Biochemist: The target is a DUF1573 domain-containing protein from Bacteroides: MISENLIDLGEFFLTIPQHCTFTLKNVGDDLLVIDDVITSCGCTSVVYSREPVQPGKSLDLAVTYKADHPEHFNKTITVYCNVPDSPLQLKITGDAQ

The starting antibody Fv, numbered sequentially along each chain, is: VH: DVQLKQSGPGLVQPSQSLSITCTVSGFSLTSDEVHWVRQSPGKGLEWLGVIWGQGLTVYNAAFISRLTISKDNSKSQVFFKMNSLQANDTGIYYCGRGIPARAIDYWGQGTSVTVSS VL: DIQMTQTTSSLSASLGDRVTISCRASQDINNRLNWYQQKPDGTVKLLIYYATNLQSGVPSRFSGSGSGTDYSLTISNLEQEDIATYFCQQTFITTSTFGGGTKLEIK

Predicted structure:
């Protein structure tokens, strides 16, 4: 289960990294294993633990976004894990100036 | 450079224990998991288990009663111990570094194990 | 357990050929499938992860495809160095399993 699947980073100046966190909770009875996390561009990076998540526990996906030119953006983070609904799609949006 | 170097005996008596040490370099055992896989004439490749960075282990159900995987992070060593070996446990035993997708990108050189009689 | 079947155990092809190696799962594994190459000297190399993603350093003549229960590894423009045995691996559940392997020879 995901706390939310879209985060709007708002308006910010170029070269100032933006940070946000997605939280995945294991609501099942088995270990939750993150197989891979893929970003739609190199401007987005994700840090997370590959340790399996025990039932009732949560995992944080720490996201950093760095814009190198002005734009309104919509970037996708794809999370592959051992659940039937995988891959999970997360999005970040915002306006870099 | 990522390397996994294996040691341990090649010839084992029936019902004896197998111990293999996998010494790693180029990555940290506190962050990256290590898998164990064997290759035998009768069963091909078999995944045996994994130890993750914080020490959680998962074993193939067929081996859970006789297999223990442990590690010493400060020595960069992973330990594989399997009890009660029989003739059908003959094969080549590998350790390997896990990466995302639970794939194994770097493999040790293998430890050839023969269970005599 | 999830069984992985590679029905072709041995395959012969000519240099330059396009070769396809099949792998079938006993249940839907939702693209949780990796491919490995084992050379005659025993060394093992990861080729494909998550059914279609090419591992860094692997030549682009290798590709993976498939979904559900049926997956394939394709080698286009076969080269001498591709003499090896190819294994699939499912990672859908926490305990992994491998296919029986397909030995590729060049005639």
């Amino acid at each position: 289960m995901i706390s939310e699947n879209l985060i709007d980073l708002g308006e910010f100046f170029l070269t100032i990294p933006q940070h946000c966190t997605f939280t995945l909770k294991n609501v099942g009875d088995d270990l939750l294993v993150i197989d891979d996390v893929i970003t739609s561009c190199g401007c987005t990076s994700v840090v997370y633990s590959r340790e399996p998540v025990q039932p009732g526990k949560s995992l944080d996906l720490a996201v950093t976004y760095k814009a190198d030119h002005p734009e309104h953006f919509n970037k996708t983070i794809t999370v592959y894990c051992n659940v039937p609904d995988s891959p999970l799609q997360l999005k970040i949006t915002g306006d870099a100036q | 450079d990522v390397q996994l170097k294996q040691s341990g005996p090649g010839l084992v008596q029936p019902s004896q224990s197998l111990s293999i040490t996998c010494t790693v370099s180029g990555f940290s055992l506190t962050s990256d998991e290590v898998h164990w896989v064997r290759q035998s004439p009768g069963k091909g490749l078999e995944w045996l288990g994994v130890i993750w960075g914080q020490g959680l282990t998962v074993y193939n159900a067929a081996f859970i009663s006789r297999l223990t995987i442990s590690k010493d992070n400060s020595k960069s060593q992973v330990f594989f111990k399997m009890n009660s070996l029989q003739a059908n446990d003959t094969g080549i035993y590998y350790c390997g570094r896990g990466i995302p997708a639970r794939a194994i990108d770097y493999w040790g050189q293998g430890t050839s194990v023969t269970v005599s009689s | 357990d999830i069984q992985m079947t590679q029905t072709t155990s041995s395959l012969s092809a000519s240099l330059g050929d396009r070769v396809t190696i099949s792998c079938r799962a006993s249940q839907d594994i939702n693209n949780r499938l990796n491919w490995y190459q084992q050379k005659p000297d025993g060394t093992v190399k990861l080729l494909i992860y998550y059914a279609t993603n090419l591992q860094s350093g692997v030549p682009s003549r290798f590709s993976g495809s498939g979904s559900g229960t049926d997956y394939s590894l394709t080698i286009s423009n076969l080269e001498q160095e591709d003499i090896a045995t190819y294994f699939c691996q499912q990672t859908f559940i926490t305990t992994s399993t491998f296919g029986g392997g397909t030995k590729l020879e060049i005639k």

Structural biologist: Every structure and binding effect here is a computed prediction, and none is measured.

Biochemist: Is binding enhanced by heavy-chain R102H?

Structural biologist: No, it is predicted to be diminished. This CDR-H3 arginine lies against target V33 and forms a salt bridge with target D35. The histidine mutant has no reliable docked structure, so the cause is unclear.

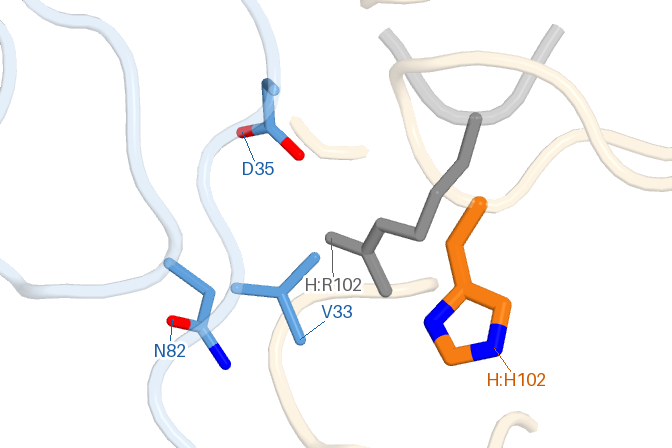
Heavy-chain R102H near target V33, D35 and N82, with the old side chain gray, the new one orange and target residues blue. The close-ups each come from a single predicted structure, whose polar contacts are dashed; the description keeps to bonds found in a majority of the models.

Biochemist: I'm deciding whether to order heavy-chain E33Q. Better or worse?

Structural biologist: Neither, it's predicted to be about the same. Neutral glutamine gives up a CDR-H1 salt bridge to target R50, which seems dispensable here. We keep the starting design.

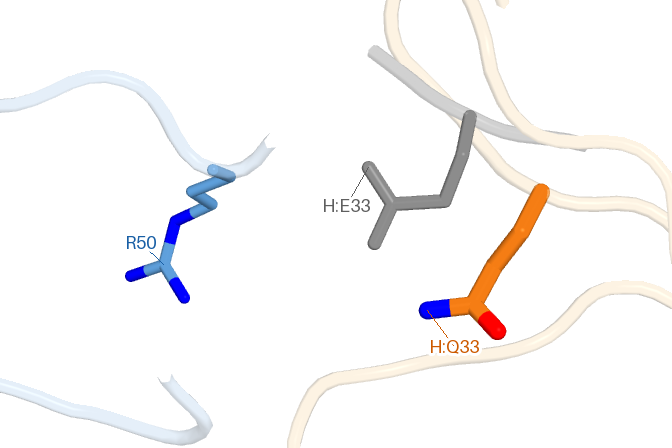
Heavy-chain E33Q beside target R50.

Biochemist: Is heavy-chain G53S/R102S worth it?

Structural biologist: Probably, yes. A gain is predicted, making this the working design. In CDR-H2, serine's side chain hydrogen-bonds to target E51, where glycine offers only backbone. Heavy-chain S102 loses the V33 packing and merely grazes D35 on the target. The new hydrogen bond may compensate, but the two effects can't be separated.

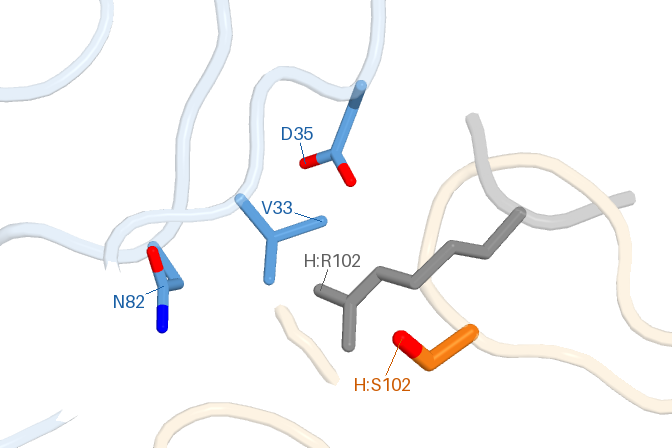
Heavy-chain R102S near target V33, D35 and N82.

Biochemist: What is the expected outcome of light-chain Y50F?

Structural biologist: Probably diminished binding. Either ring rests against target Y80 from CDR-L2. Removing the hydroxyl shuffles nearby contacts, but they don't clearly explain the drop. Tyrosine stays.

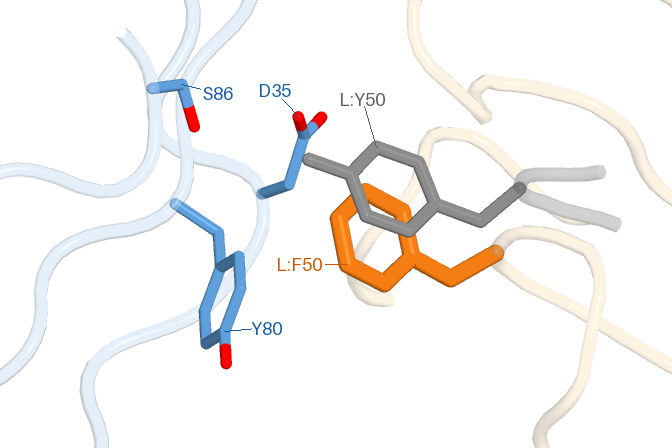
Light-chain Y50F with target D35, Y80 and S86.

Biochemist: Is heavy-chain A101P worse than the working design?

Structural biologist: Yes, it's predicted to be worse. Alanine's backbone hydrogen-bonds to target D35, whereas proline only presses against it. Proline has no amide hydrogen to donate and restricts the loop, either of which could cost that bond.

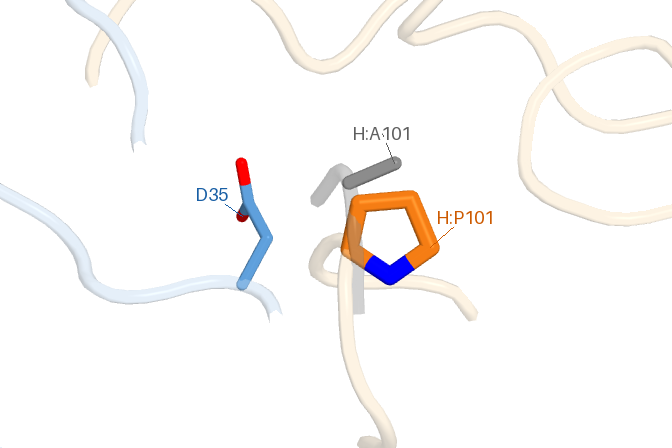
Heavy-chain A101P beside target D35.

Biochemist: Does heavy-chain A101Y enhance binding?

Structural biologist: Yes, in the prediction, and we carry it forward. Tyrosine keeps the backbone hydrogen bond and adds packing against target D35, D36 and Y80. Its ring probably covers surface that alanine cannot reach.

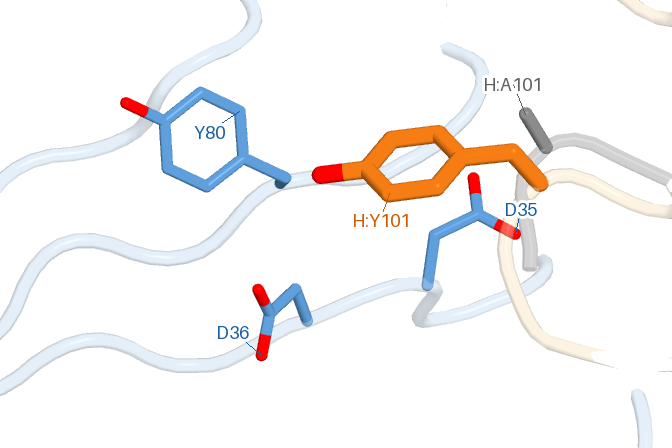
Heavy-chain A101Y with target D35, D36 and Y80.

Biochemist: Would heavy-chain Y101F with light-chain F92L bind better or worse?

Structural biologist: Far worse, by prediction. The first removes the hydroxyl from that tyrosine, and the second replaces a CDR-L3 ring lying on target V83 and P84. No dependable complex emerges, and either mutation could be responsible.

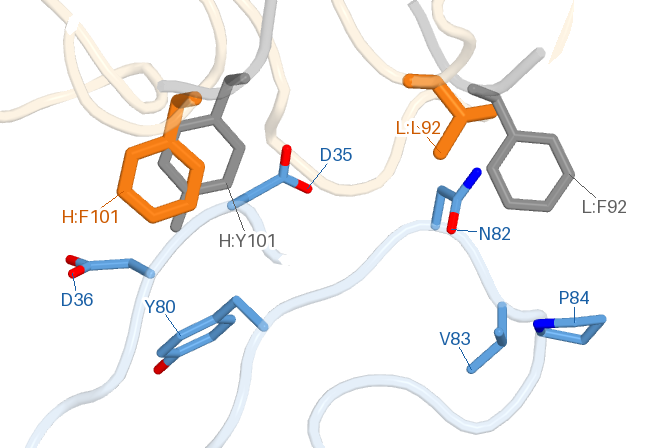
Heavy-chain Y101F and light-chain F92L with target D35, D36, Y80, N82, V83 and P84.

Biochemist: I'm thinking about heavy-chain I99M. Worth it?

Structural biologist: Not for binding, as no change is expected. Both side chains only brush target R50, so exchanging one hydrophobic group for another probably matters little. Isoleucine stays.

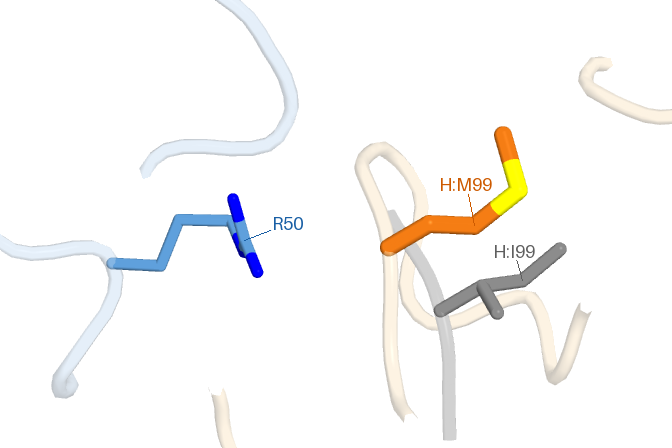
Heavy-chain I99M beside target R50.

Biochemist: What should I expect from heavy-chain V58T/G98P with light-chain F92L?

Structural biologist: Probably diminished binding, with the antibody docked differently. Heavy-chain 58 trades packing on target L31 for a faint touch on P52, and heavy-chain 98 loses its slight contact with target R50. Light-chain 92 leaves target V83 and P84 for a backbone hydrogen bond to R50. Both mutants containing F92L fare poorly, which hints that the ring matters without isolating it.

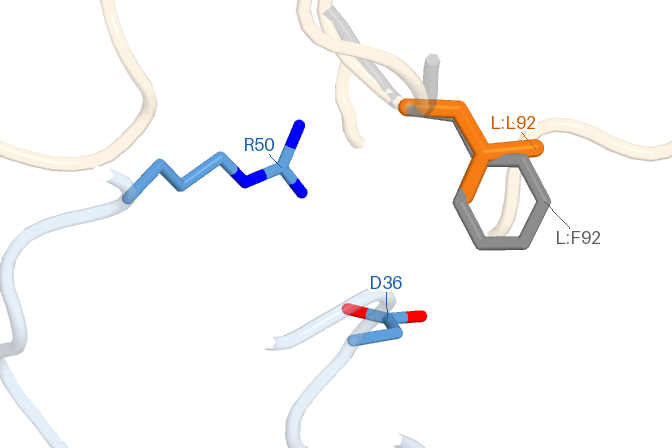
Light-chain F92L near target D36 and R50, with the old binder laid onto the new pose.

Biochemist: Is heavy-chain Q54H/L56N with light-chain T94V worse?

Structural biologist: Yes, predicted to be far worse. Heavy-chain H54 adds a hydrogen bond to target E51, and heavy-chain N56 bonds to target E51, Q54 and the P52 backbone. But target L31 loses its packing with both heavy-chain 56 and light-chain 94, which shifts to target R50. Heavy-chain S53 also loses its bond. New polar contacts may be poor payment for hydrophobic ones, since they must displace water, though no single mutation can be blamed.

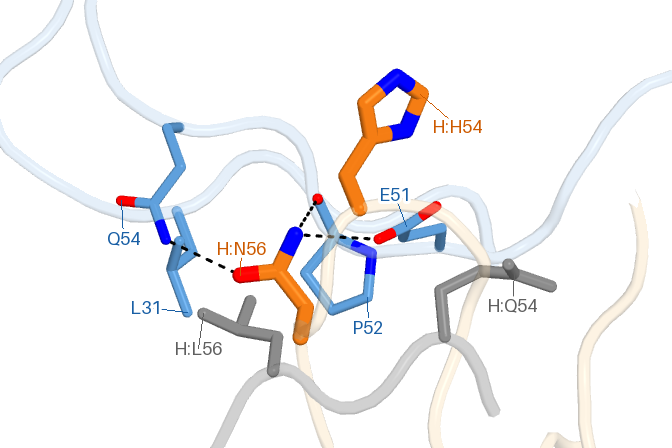
Heavy-chain L56N and Q54H with target L31, E51, P52 and Q54.

Biochemist: Is binding enhanced by light-chain R32L?

Structural biologist: Yes, it's predicted to be, and this becomes the working design. The CDR-L1 arginine has a salt bridge to target D35 and hydrogen bonds to S86 and the C81 backbone. Leucine simply packs on target N82, while light-chain T94 gains hydrogen bonds to target D30. Perhaps arginine's contacts don't repay the cost of burying its charge.

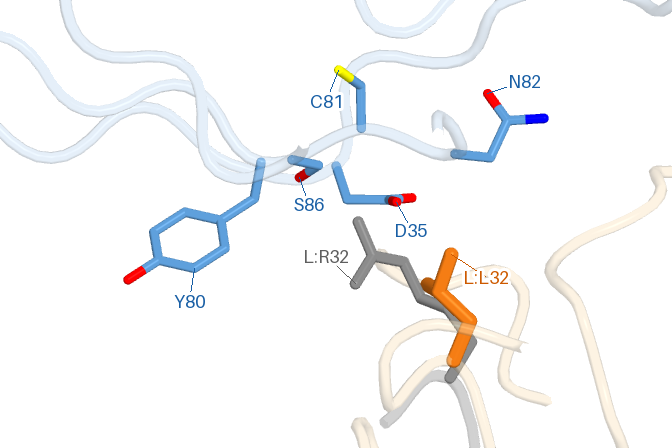
Light-chain R32L with target D35, Y80, C81, N82 and S86.

Biochemist: If I order heavy-chain W52E with light-chain Y50V, do I get better or worse binding?

Structural biologist: Worse, with a large predicted drop and no trustworthy docking. The tryptophan covers target V33 and P52, and the tyrosine meets target Y80. A charged glutamate and a small valine probably cannot replace those broad surfaces, though their separate costs are unknown.

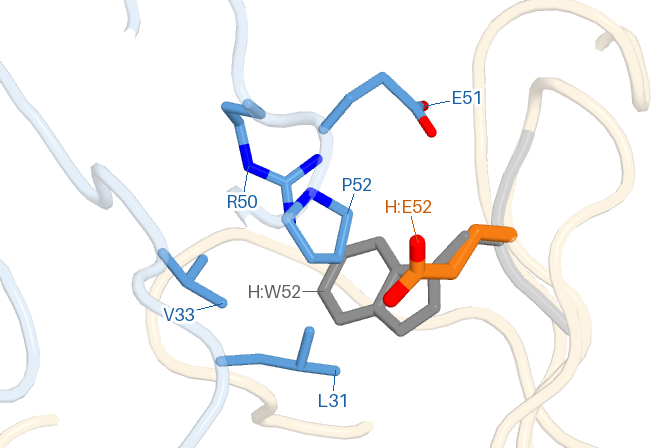
Heavy-chain W52E with target L31, V33, R50, E51 and P52, the mutant laid onto the earlier design's pose.

Biochemist: What about heavy-chain Q54R/S102R with light-chain T95S? Worth it?

Structural biologist: Probably, yes. Binding is predicted to improve, so all three are kept. Heavy-chain R54 still packs on target E51 but loses the backbone hydrogen bond. Heavy-chain R102 regains its V33 packing and D35 salt bridge on the target, and light-chain 95 makes no lasting contact either way. With light-chain R32 gone, D35 may welcome a positive partner, but the credit can't be assigned.

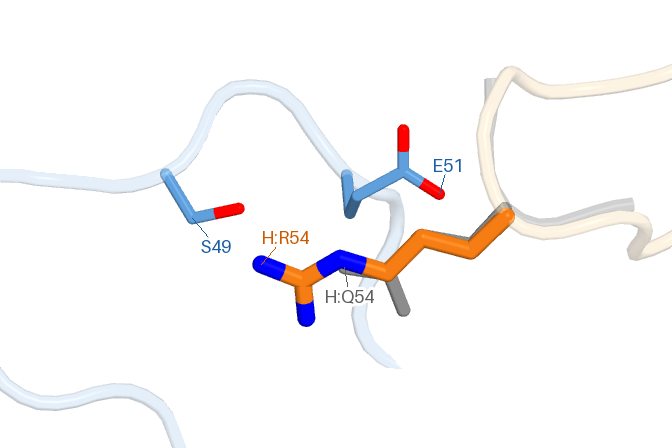
Heavy-chain Q54R near target S49 and E51.

Biochemist: What is the expected outcome of heavy-chain G98R?

Structural biologist: Probably diminished binding. Glycine hardly meets target R50, while arginine reaches target D35 for a salt bridge. However, heavy-chain D32 and E33 both lose their bridges to R50, and E33 ends up near the like charge of target E51. The bulk at the base of CDR-H3 seems to disturb its neighbors.

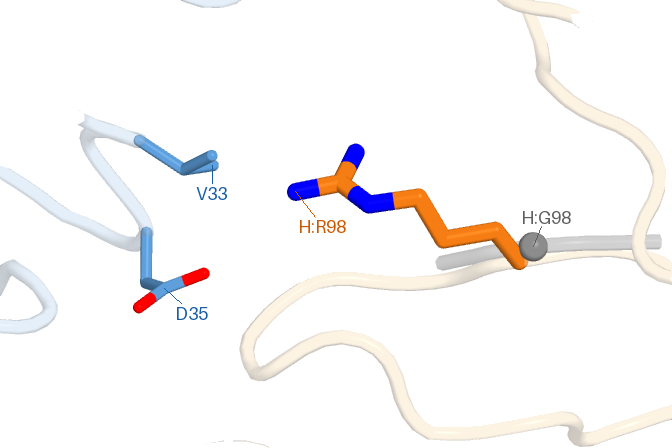
Heavy-chain G98R near target V33 and D35.

Biochemist: Is heavy-chain V58M/G98W worse than the working design?

Structural biologist: Yes, far worse in the prediction, with no credible bound arrangement. The valine and glycine only skim target L31 and R50, respectively. Crowding is plausible, since every replacement of this glycine appears in a poorer mutant, but methionine could contribute.

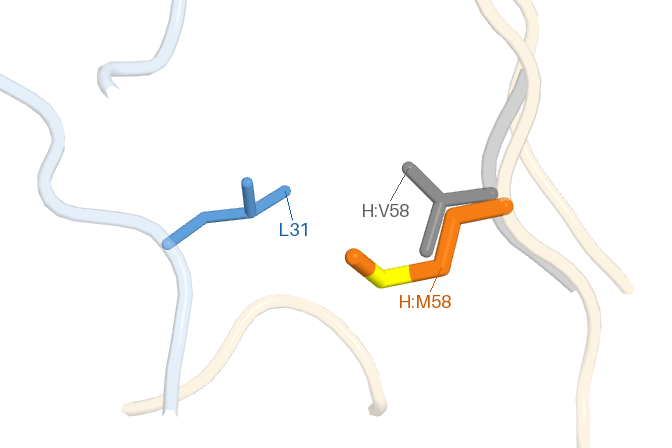
Heavy-chain V58M near target L31, the mutant laid onto the earlier design's pose.

Biochemist: Does heavy-chain E33Q/S53N/V58P enhance binding?

Structural biologist: No, predicted binding falls sharply, and the docking is uncertain. The original residues bridge to target R50, hydrogen-bond to E51 and graze L31, respectively. E33Q alone is neutral in the starting design, so I suspect asparagine's fit or proline's backbone constraint.

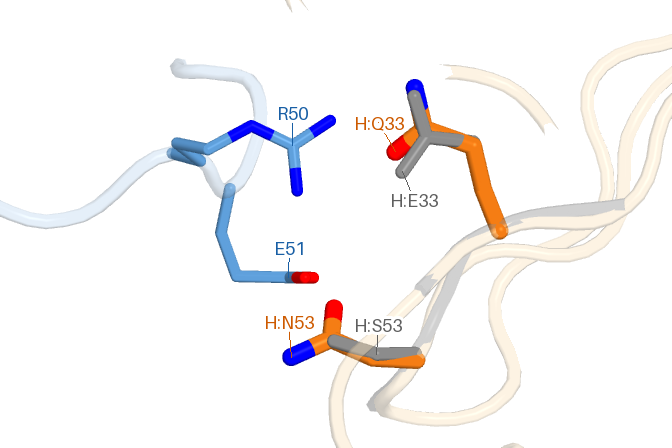
Heavy-chain S53N and E33Q with target R50 and E51, the mutant laid onto the earlier design's pose.

Biochemist: Which design comes out best overall?

Structural biologist: The one with heavy-chain G53S/Q54R/A101Y and light-chain R32L/T95S, with heavy-chain 102 back to arginine. It has a confidently modelled interface and is predicted to bind far better than the start: VH: DVQLKQSGPGLVQPSQSLSITCTVSGFSLTSDEVHWVRQSPGKGLEWLGVIWSRGLTVYNAAFISRLTISKDNSKSQVFFKMNSLQANDTGIYYCGRGIPYRAIDYWGQGTSVTVSS VL: DIQMTQTTSSLSASLGDRVTISCRASQDINNLLNWYQQKPDGTVKLLIYYATNLQSGVPSRFSGSGSGTDYSLTISNLEQEDIATYFCQQTFITSSTFGGGTKLEIK

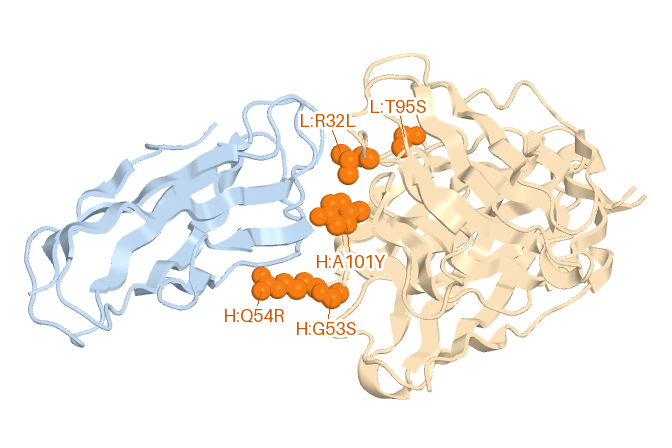
The final complex, with the target pale blue, the binder pale orange and side chains that differ from the start as orange spheres.

Biochemist: So what does this target want from a binder?

Structural biologist: The predictions favor broad packing with a few well-placed polar contacts. The clearest gains are tyrosine at heavy-chain 101, keeping a backbone bond to target D35, and leucine at light-chain 32, against target N82. They also favor retaining aromatics: heavy-chain W52 on target V33 and P52, light-chain Y50 on target Y80, and light-chain F92 on target N82 through P84. Heavy-chain L56 adds hydrophobic cover on target P52.

Around that packing, heavy-chain D32 and E33 pair with target R50, though E33 seems negotiable. Heavy-chain S53 bonds to target E51, and heavy-chain R102 pairs with target D35. Light-chain N30 and T94 hydrogen-bond to the target's V83 to S86 loop and D30, respectively.

The predictions argue against replacing heavy-chain G98, putting proline at heavy-chain 101, removing the light-chain Y50 hydroxyl, or shrinking several aromatics together. An extra salt bridge or hydrogen bond is no guarantee of a predicted gain, especially when it displaces packing or existing charge pairs.